User: The target is a bacterial protein of the YdeI/OmpD-associated family, possibly just one domain of it. Its sequence is: MVSTTHGESKPIDCPIGREAFDFDPELAEAFNKLTPGRKKSYVINLNSAKKPETRVARIAKFREKILSGKGAMER

The binder is a nanobody, numbered sequentially along its chain, and it starts as: QVQLQESGGGLVQAGGSLRLSCAASGRTEGIIAMGWFRQAPGKEREFVAAINIIYEHLNYADSVKGRFTISRDNAKNTVYLQMNSLKPEDTAVYYCAALALYGDRYLSAYWGQGTQVTVSS

Predicted structure:
Amino acid sequence: MVSTTHGESKPIDCPIGREAFDFDPELAEAFNKLTPGRKKSYVINLNSAKKPETRVARIAKFREKILSGKGAMER
Amino acid sequence: QVQLQESGGGLVQAGGSLRLSCAASGRTEGIIAMGWFRQAPGKEREFVAAINIIYEHLNYADSVKGRFTISRDNAKNTVYLQMNSLKPEDTAVYYCAALALYGDRYLSAYWGQGTQVTVSS
Repeated sequence: MVSTTHGESKPIDCPIGREAFDFDPELAEAFNKLTPGRKKSYVINLNSAKKPETRVARIAKFREKILSGKGAMER
Repeated sequence: QVQLQESGGGLVQAGGSLRLSCAASGRTEGIIAMGWFRQAPGKEREFVAAINIIYEHLNYADSVKGRFTISRDNAKNTVYLQMNSLKPEDTAVYYCAALALYGDRYLSAYWGQGTQVTVSS
């Protein structure tokens, strides 16, 4: 919470995912261990949502998949 | 907007217990998580515990597992931090925080003003 260097960003591709991860360090750690391509797959999916409550719901759906080390489209 | 009011801080001897409370008011229907962070002098603010309102997942910092318990009163938008077996290194300002909607388009963290917890040896 200590840095605010990019505070004017408003869509999903800036702070919303980061703030949600601050409240769930287990999920944040698992996400950080993903390959760049797998990380990008989640960023792309979340960026397609227009409303923050939709993005939060998608993060919740993705939680188990992220903890398993998978990308957004993997089974 | 969400407002957070902490209470329950104070001075306690090592080995003792303290219960922190945080009541949320304002636009509370948009809250998706609540939790506690702490900051000791000369150190960065660190995560302590949080509860996700949507799927009720609890998360704890390793340094407090087994000693601290976060809980929530579903009817009152209040979270509690039960702190047992307190150690001098738990001395810090404890901040309540909520992750909630900001306006119609953003999700943001909201912060209380903090409550001092001092654990004497």

Where does it sit?

Expert: On a mostly helical surface. The target's Phe23 lies against the binder's Phe37, Phe47, Ala50, Ala97 and Leu99. CDR2 reaches the target's Asp24, Glu26, Ala60 and Arg63, while CDR3 meets its Glu19, Ala20 and Pro52. All structures here are computed, and each mutation's effect is inferred from those predictions rather than measured.

User: The binder's Gly35 in CDR1 grazes the target's Phe23. Tyr55 in CDR2 rests on Ala60 and Arg63, hydrogen-bonding to the latter. Does G35A/Y55I improve the fit?

Expert: No, predicted binding is about unchanged, so the parent sequence, meaning the best so far, stays. Ala35 meets Phe23 as the binder's Ala50 loses it, and Ile55 keeps only Ala60. Gains and losses may cancel.

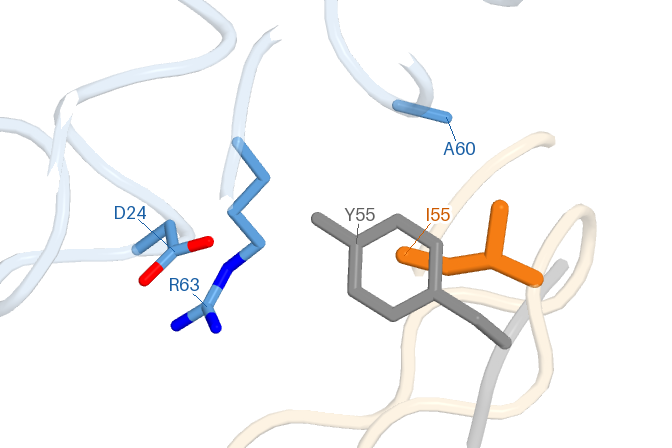
Y55I near Asp24, Ala60 and Arg63, with the old side chain gray, the new one orange and target residues blue. The close-ups each come from a single predicted structure, whose polar contacts are dashed; the description keeps to bonds found in a majority of the models.

User: What's the verdict on A50N/Y55E? Both are in CDR2, with Ala50 against the target's Phe23 and Tyr55 against Ala60 and Arg63.

Expert: Unfavourable, with far weaker predicted binding and no reliable pose. Polar groups may suit these packing positions poorly, though either mutation could be responsible.

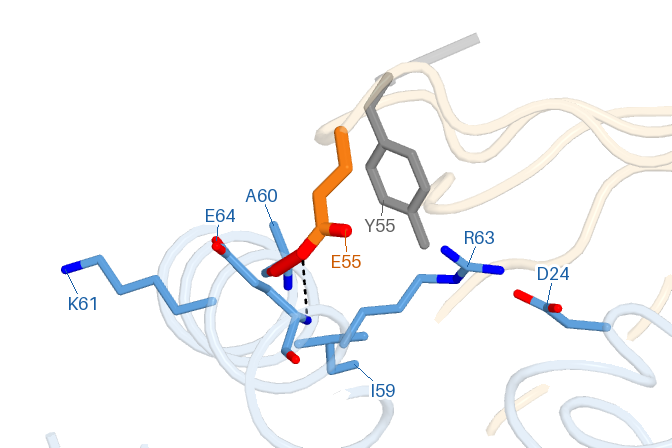
Y55E near the target's Asp24, Ala60, Arg63 and Glu64.

User: In CDR3, Leu99 lies against the target's Glu19, Ala20 and Phe23, and Ser108 brushes Glu19. Would swapping in L99F/S108E be an upgrade?

Expert: No, a predicted downgrade, and the model cannot place the binder with confidence. Phenylalanine may be too bulky, or the new glutamate may repel Glu19.

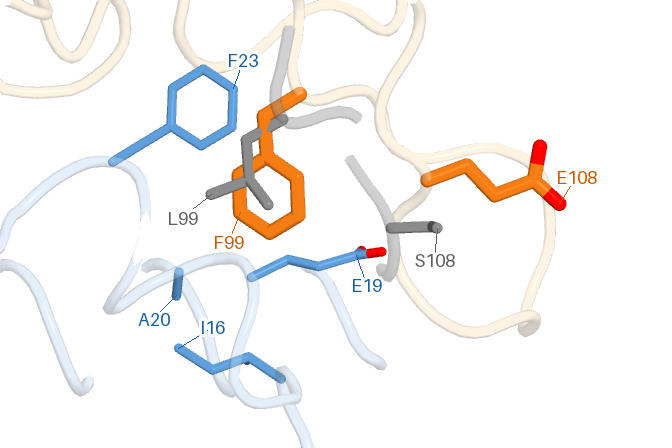
L99F/S108E with the target's Ile16, Glu19, Ala20 and Phe23.

User: His57 in CDR2 hydrogen-bonds to the target's Glu26 and Arg63 and leans on Arg63. Arg105 in CDR3 skims the target's Arg55. Does H57Y/R105G improve complementarity?

Expert: Yes, predicted binding improves, and this becomes the parent sequence. Tyr57 loses both hydrogen bonds but stays against Arg63, and Gly105 still skims Arg55. The larger ring may suit arginine, or removing a positive charge near Arg55 may help; this round cannot separate the two.

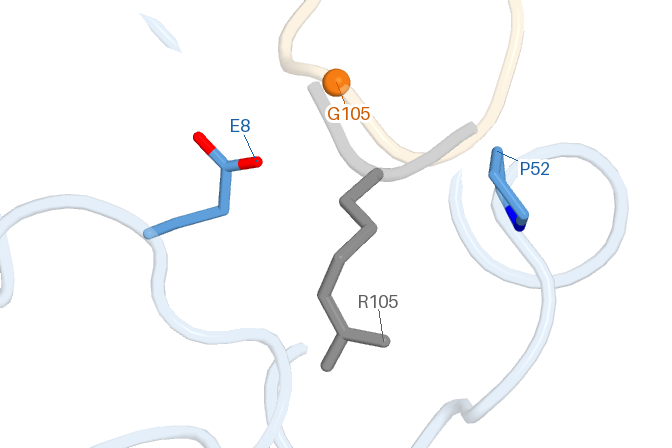
R105G near the target's Glu8 and Pro52.

User: Ile32 in CDR1 rests on the target's Val56, and Leu99 covers Glu19, Ala20 and Phe23. What's the verdict on I32M/L99V?

Expert: Unfavourable: modelled binding is far weaker, with no dependable pose. Both larger and smaller replacements for Leu99 now appear in losing pairs, suggesting a size preference, although neither is tested alone.

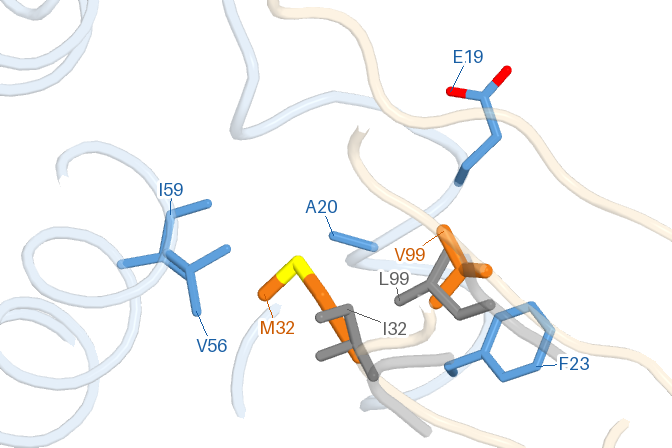
I32M/L99V with the target's Glu19, Ala20, Phe23, Val56 and Ile59.

User: The binder's Tyr57 lies against the target's Arg63. Suppose someone swaps in Y57E. Is that an upgrade?

Expert: No, a large predicted downgrade, leaving no trustworthy pose. Glutamate could in principle pair with arginine, but it removes the ring and brings negative charge near the target's Asp24 and Glu26, which probably costs more.

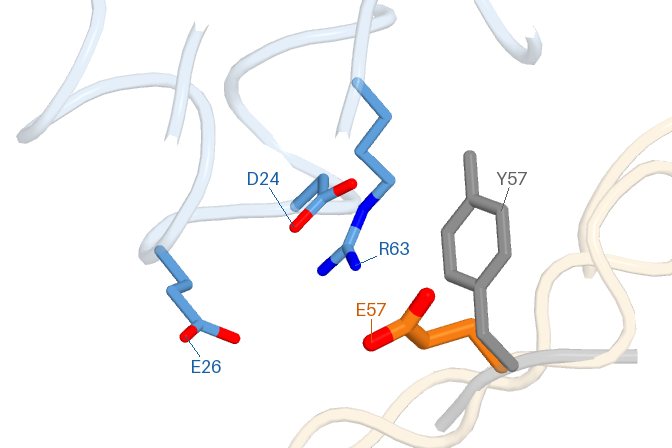
Y57E laid onto the earlier design's pose, near the target's Asp24, Glu26 and Arg63.

User: In CDR2, Tyr55 contacts the target's Ala60, while Asn59 hydrogen-bonds to Asp24 and sits against Asp24 and Pro25. Does Y55L/N59M improve the fit?

Expert: No, predicted binding worsens. Leu55 keeps Ala60, and Met59 touches Asp24 and Glu26 but cannot replace the hydrogen bond. That loss is a plausible cause, though Leu55 may contribute.

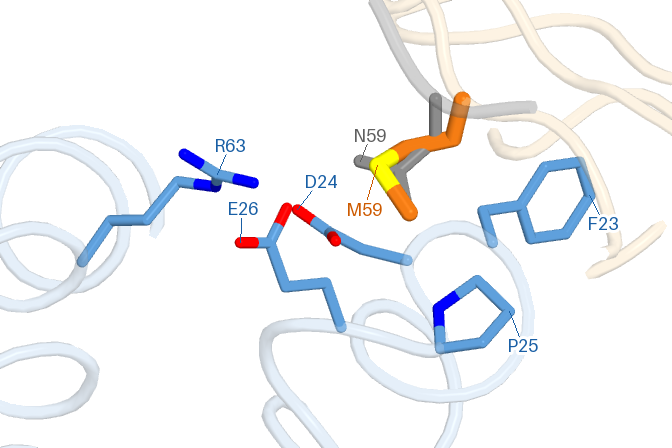
N59M near the target's Asp24, Pro25 and Glu26.

User: What's the verdict on M34L? Met34 in CDR1 hardly reaches the target's Phe23.

Expert: Neutral. Predicted binding is much the same, and the parent sequence stays. Leu34 is equally marginal, and this framework-side position probably contributes little to the interface.

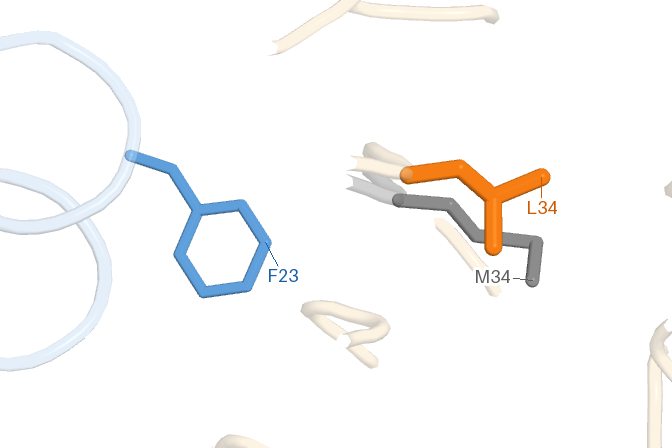
M34L with the target's Phe23.

User: Ala33 in CDR1 grazes the target's Phe23, and Leu107 in CDR3 lightly touches Ile16, Glu19, Ala20 and Val56. Would A33H/L107Y be an upgrade?

Expert: Yes, a predicted upgrade, and both mutations carry forward. His33 settles against Phe23. Tyr107 lies on Ile16, Glu19 and Ala20 and hydrogen-bonds to the Ile16 backbone. The pose shifts, and the binder's Asn59 gains a hydrogen bond to the Glu26 backbone. Both rings seem to fill spare room, so neither gets sole credit.

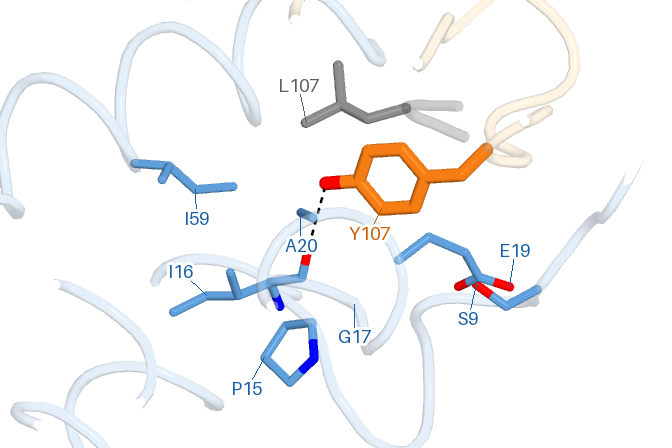
L107Y near the target's Ile16, Gly17, Glu19 and Ala20.

User: Tyr106 in CDR3 now has no lasting contact with the target. Does Y106R improve complementarity?

Expert: Predicted binding does improve, giving a new parent sequence. Arg106 has no stable contact either, so contacts don't explain the gain.

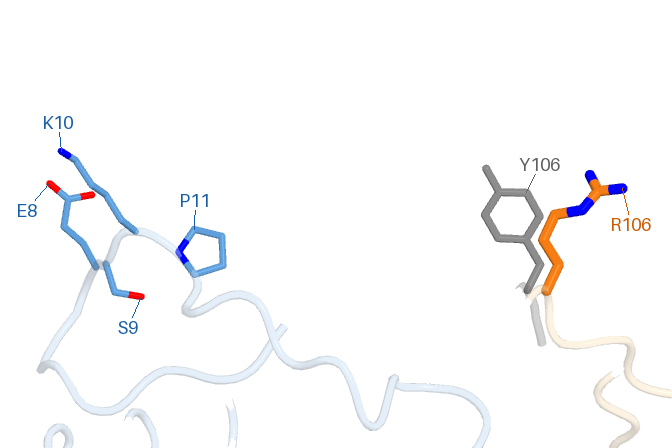
Y106R near the target's Glu8, Ser9, Lys10 and Pro11.

User: Ala50 in CDR2 and Ala97 in CDR3 both sit against the target's Phe23. What's the verdict on A50L/A97G?

Expert: Unfavourable, with much weaker computed binding and no convincing pose. Leucine may crowd Phe23, while glycine removes a methyl group and may loosen the loop's base. Either could spoil the pocket.

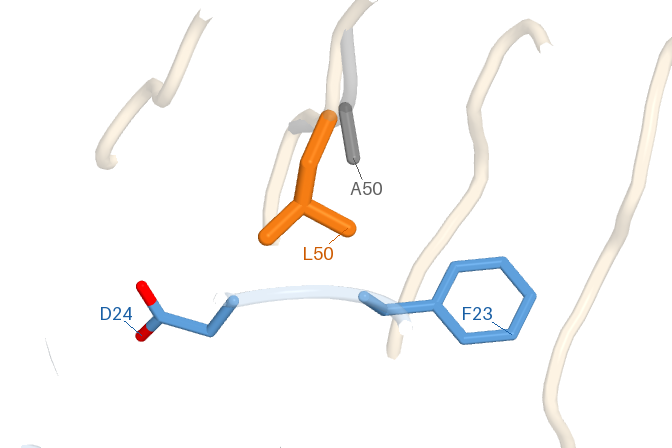
A50L laid onto the earlier design's pose, beside the target's Phe23 and Asp24.

User: Gly103 in CDR3 brushes the target's Pro52. Suppose G103R goes in. Is that an upgrade?

Expert: No, more of a wash in the predictions, and it isn't kept. Arg103 forms a salt bridge with the target's Glu53, but such pairs often gain little at an interface's edge, where water competes.

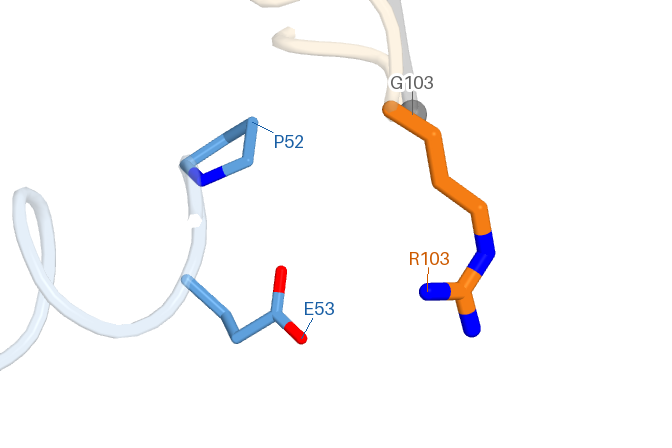
G103R near the target's Pro52 and Glu53.

User: Leu58 in CDR2 only skims the target's Glu26 and Arg63. Does L58M improve the fit?

Expert: No, expected binding is essentially unchanged, so leucine stays. Met58 just brushes Arg63, and neither side chain seems close enough to matter.

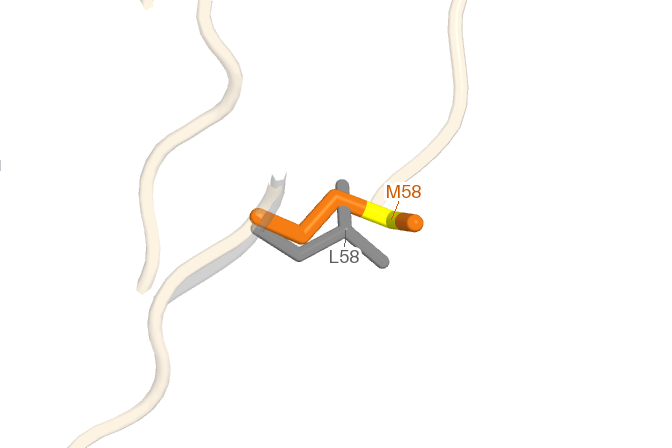
L58M, with no target residue close enough to be drawn.

User: What's the verdict on R106S? The binder's Arg106 holds no consistent target contact.

Expert: Unfavourable, with weaker predicted binding. Ser106 makes no firm contact either, and the binder's Tyr57 loses the target's Ala60. Arginine beats both tyrosine and serine here, perhaps through its charge or an effect on loop shape.

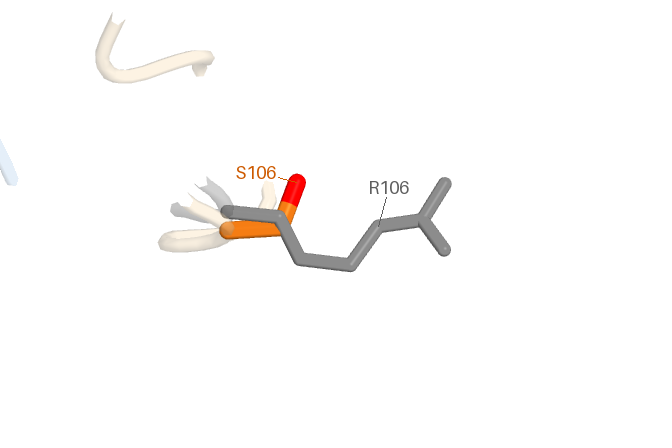
R106S, with no target residue near enough to show.

User: In CDR3, Tyr102 grazes the target's Pro52, while Tyr107 hydrogen-bonds to the Ile16 backbone and covers Glu19 and Ala20. Would Y102L/Y107F be an upgrade?

Expert: No, a predicted downgrade. Leu102 has no lasting contact, and Phe107 lies against the target's Val56 instead of its former partners. The binder's Leu101 gains Glu53 and its Tyr55 loses Val56. The missing hydroxyl may have anchored ring 107, though two mutations leave that uncertain.

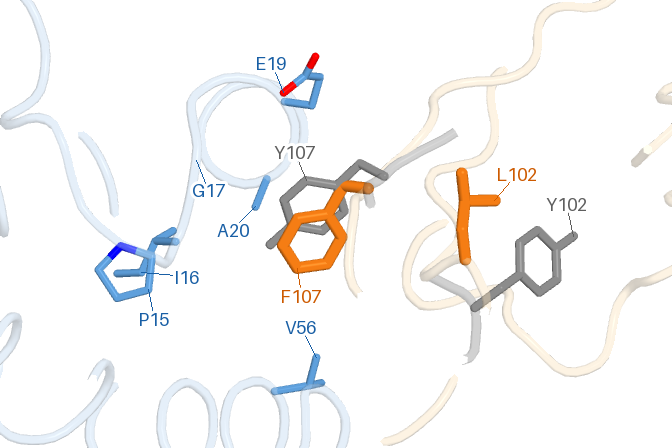
Y102L/Y107F with the target's Ile16, Glu19, Ala20 and Val56.

User: Tyr55 now spans the target's Val56, Ala57 and Ala60, and Ala98 in CDR3 scarcely meets Phe23. Does Y55R/A98V improve complementarity?

Expert: No, modelled binding worsens. Arg55 on the binder keeps only Ala60, and Val98 remains marginal. Tyr57 trades Ala60 for a hydrogen bond to the target's Asp24, and Leu101 gains Val56. Arginine may cover this nonpolar patch poorly, but Val98 could share the blame.

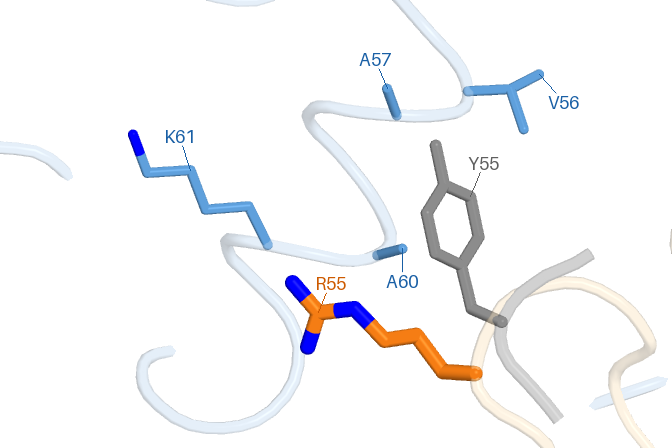
Y55R near the target's Val56, Ala57, Ala60 and Lys61.

User: What's the verdict on Y102L alone? The binder's Tyr102 only brushes the target's Pro52.

Expert: Favourable: predicted binding improves, and this is the new parent sequence. Leu102 still just brushes Pro52, but the target's Val56 now meets Leu101 instead of Tyr55, so the benefit may be indirect. It also points to Y107F as the harmful half of the earlier pair.

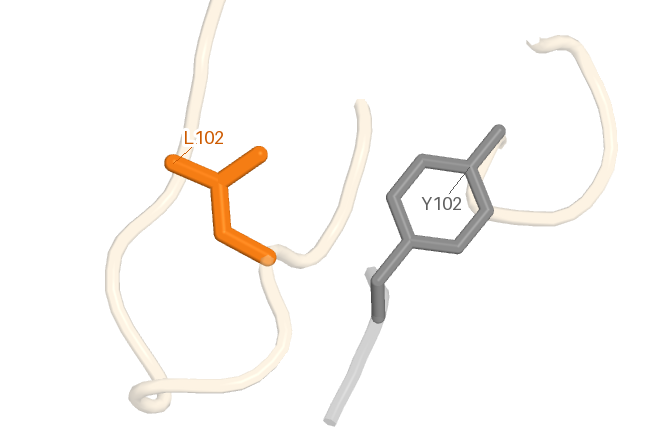
Y102L, with no target residue close enough to appear.

User: Tyr57 rests on the target's Ala60 and Arg63, and Leu101 in CDR3 on Pro52 and Val56. Suppose someone swaps in Y57F/L101N. Is that an upgrade?

Expert: No, a steep predicted downgrade. Phe57 keeps only Arg63, and Asn101 hardly reaches Pro52. The binder's Tyr107 moves to Val56, losing Glu19 and its Ile16 hydrogen bond, and Tyr55 loses Ala57, though Asn59 gains a bond to the Glu26 backbone. Asparagine probably suits this nonpolar patch badly, but the lost hydroxyl at 57 may matter too.

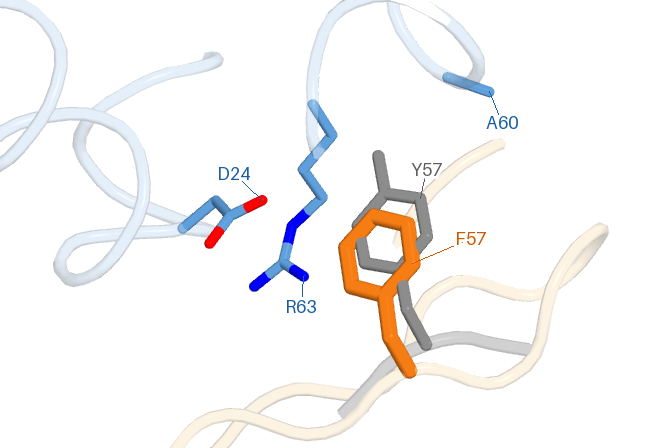
Y57F near the target's Asp24, Ala60 and Arg63.

User: Which design is best overall?

Expert: The one carrying A33H/H57Y/Y102L/R105G/Y106R/L107Y, with a confidently modelled interface and far better predicted binding than the start. Its sequence is: QVQLQESGGGLVQAGGSLRLSCAASGRTEGIIHMGWFRQAPGKEREFVAAINIIYEYLNYADSVKGRFTISRDNAKNTVYLQMNSLKPEDTAVYYCAALALLGDGRYSAYWGQGTQVTVSS

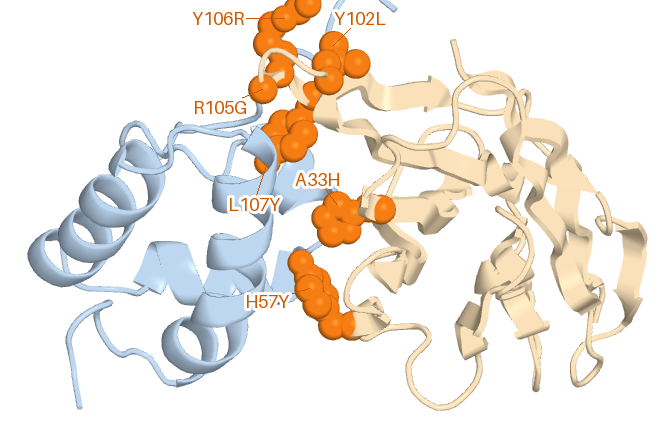
The final complex, target pale blue and binder pale orange, with side chains that differ from the start as orange spheres.

User: So what does this target want from a binder?

Expert: The predictions favour a snug pocket for the target's Phe23, built from the binder's His33, Phe37, Phe47 and Leu99, with small alanines at 50 and 97. In CDR2, they favour tyrosines at 55 and 57 over the target's Ala57, Ala60 and Arg63, and Asn59 hydrogen-bonding to Asp24. In CDR3, they favour nonpolar Leu101 on Pro52 and Val56, Tyr107 with its hydroxyl for the Ile16 backbone, and Gly105, whose backbone hydrogen-bonds to the target's Arg55. Leu102 and Arg106 help despite little direct contact.

The clearest things to avoid are glutamate at 57, serine at 106 and, by inference, phenylalanine at 107. Resizing the Phe23 pocket at 50, 97 or 99, putting charge at 55 or making 101 polar also looks risky, though that evidence comes from paired mutations.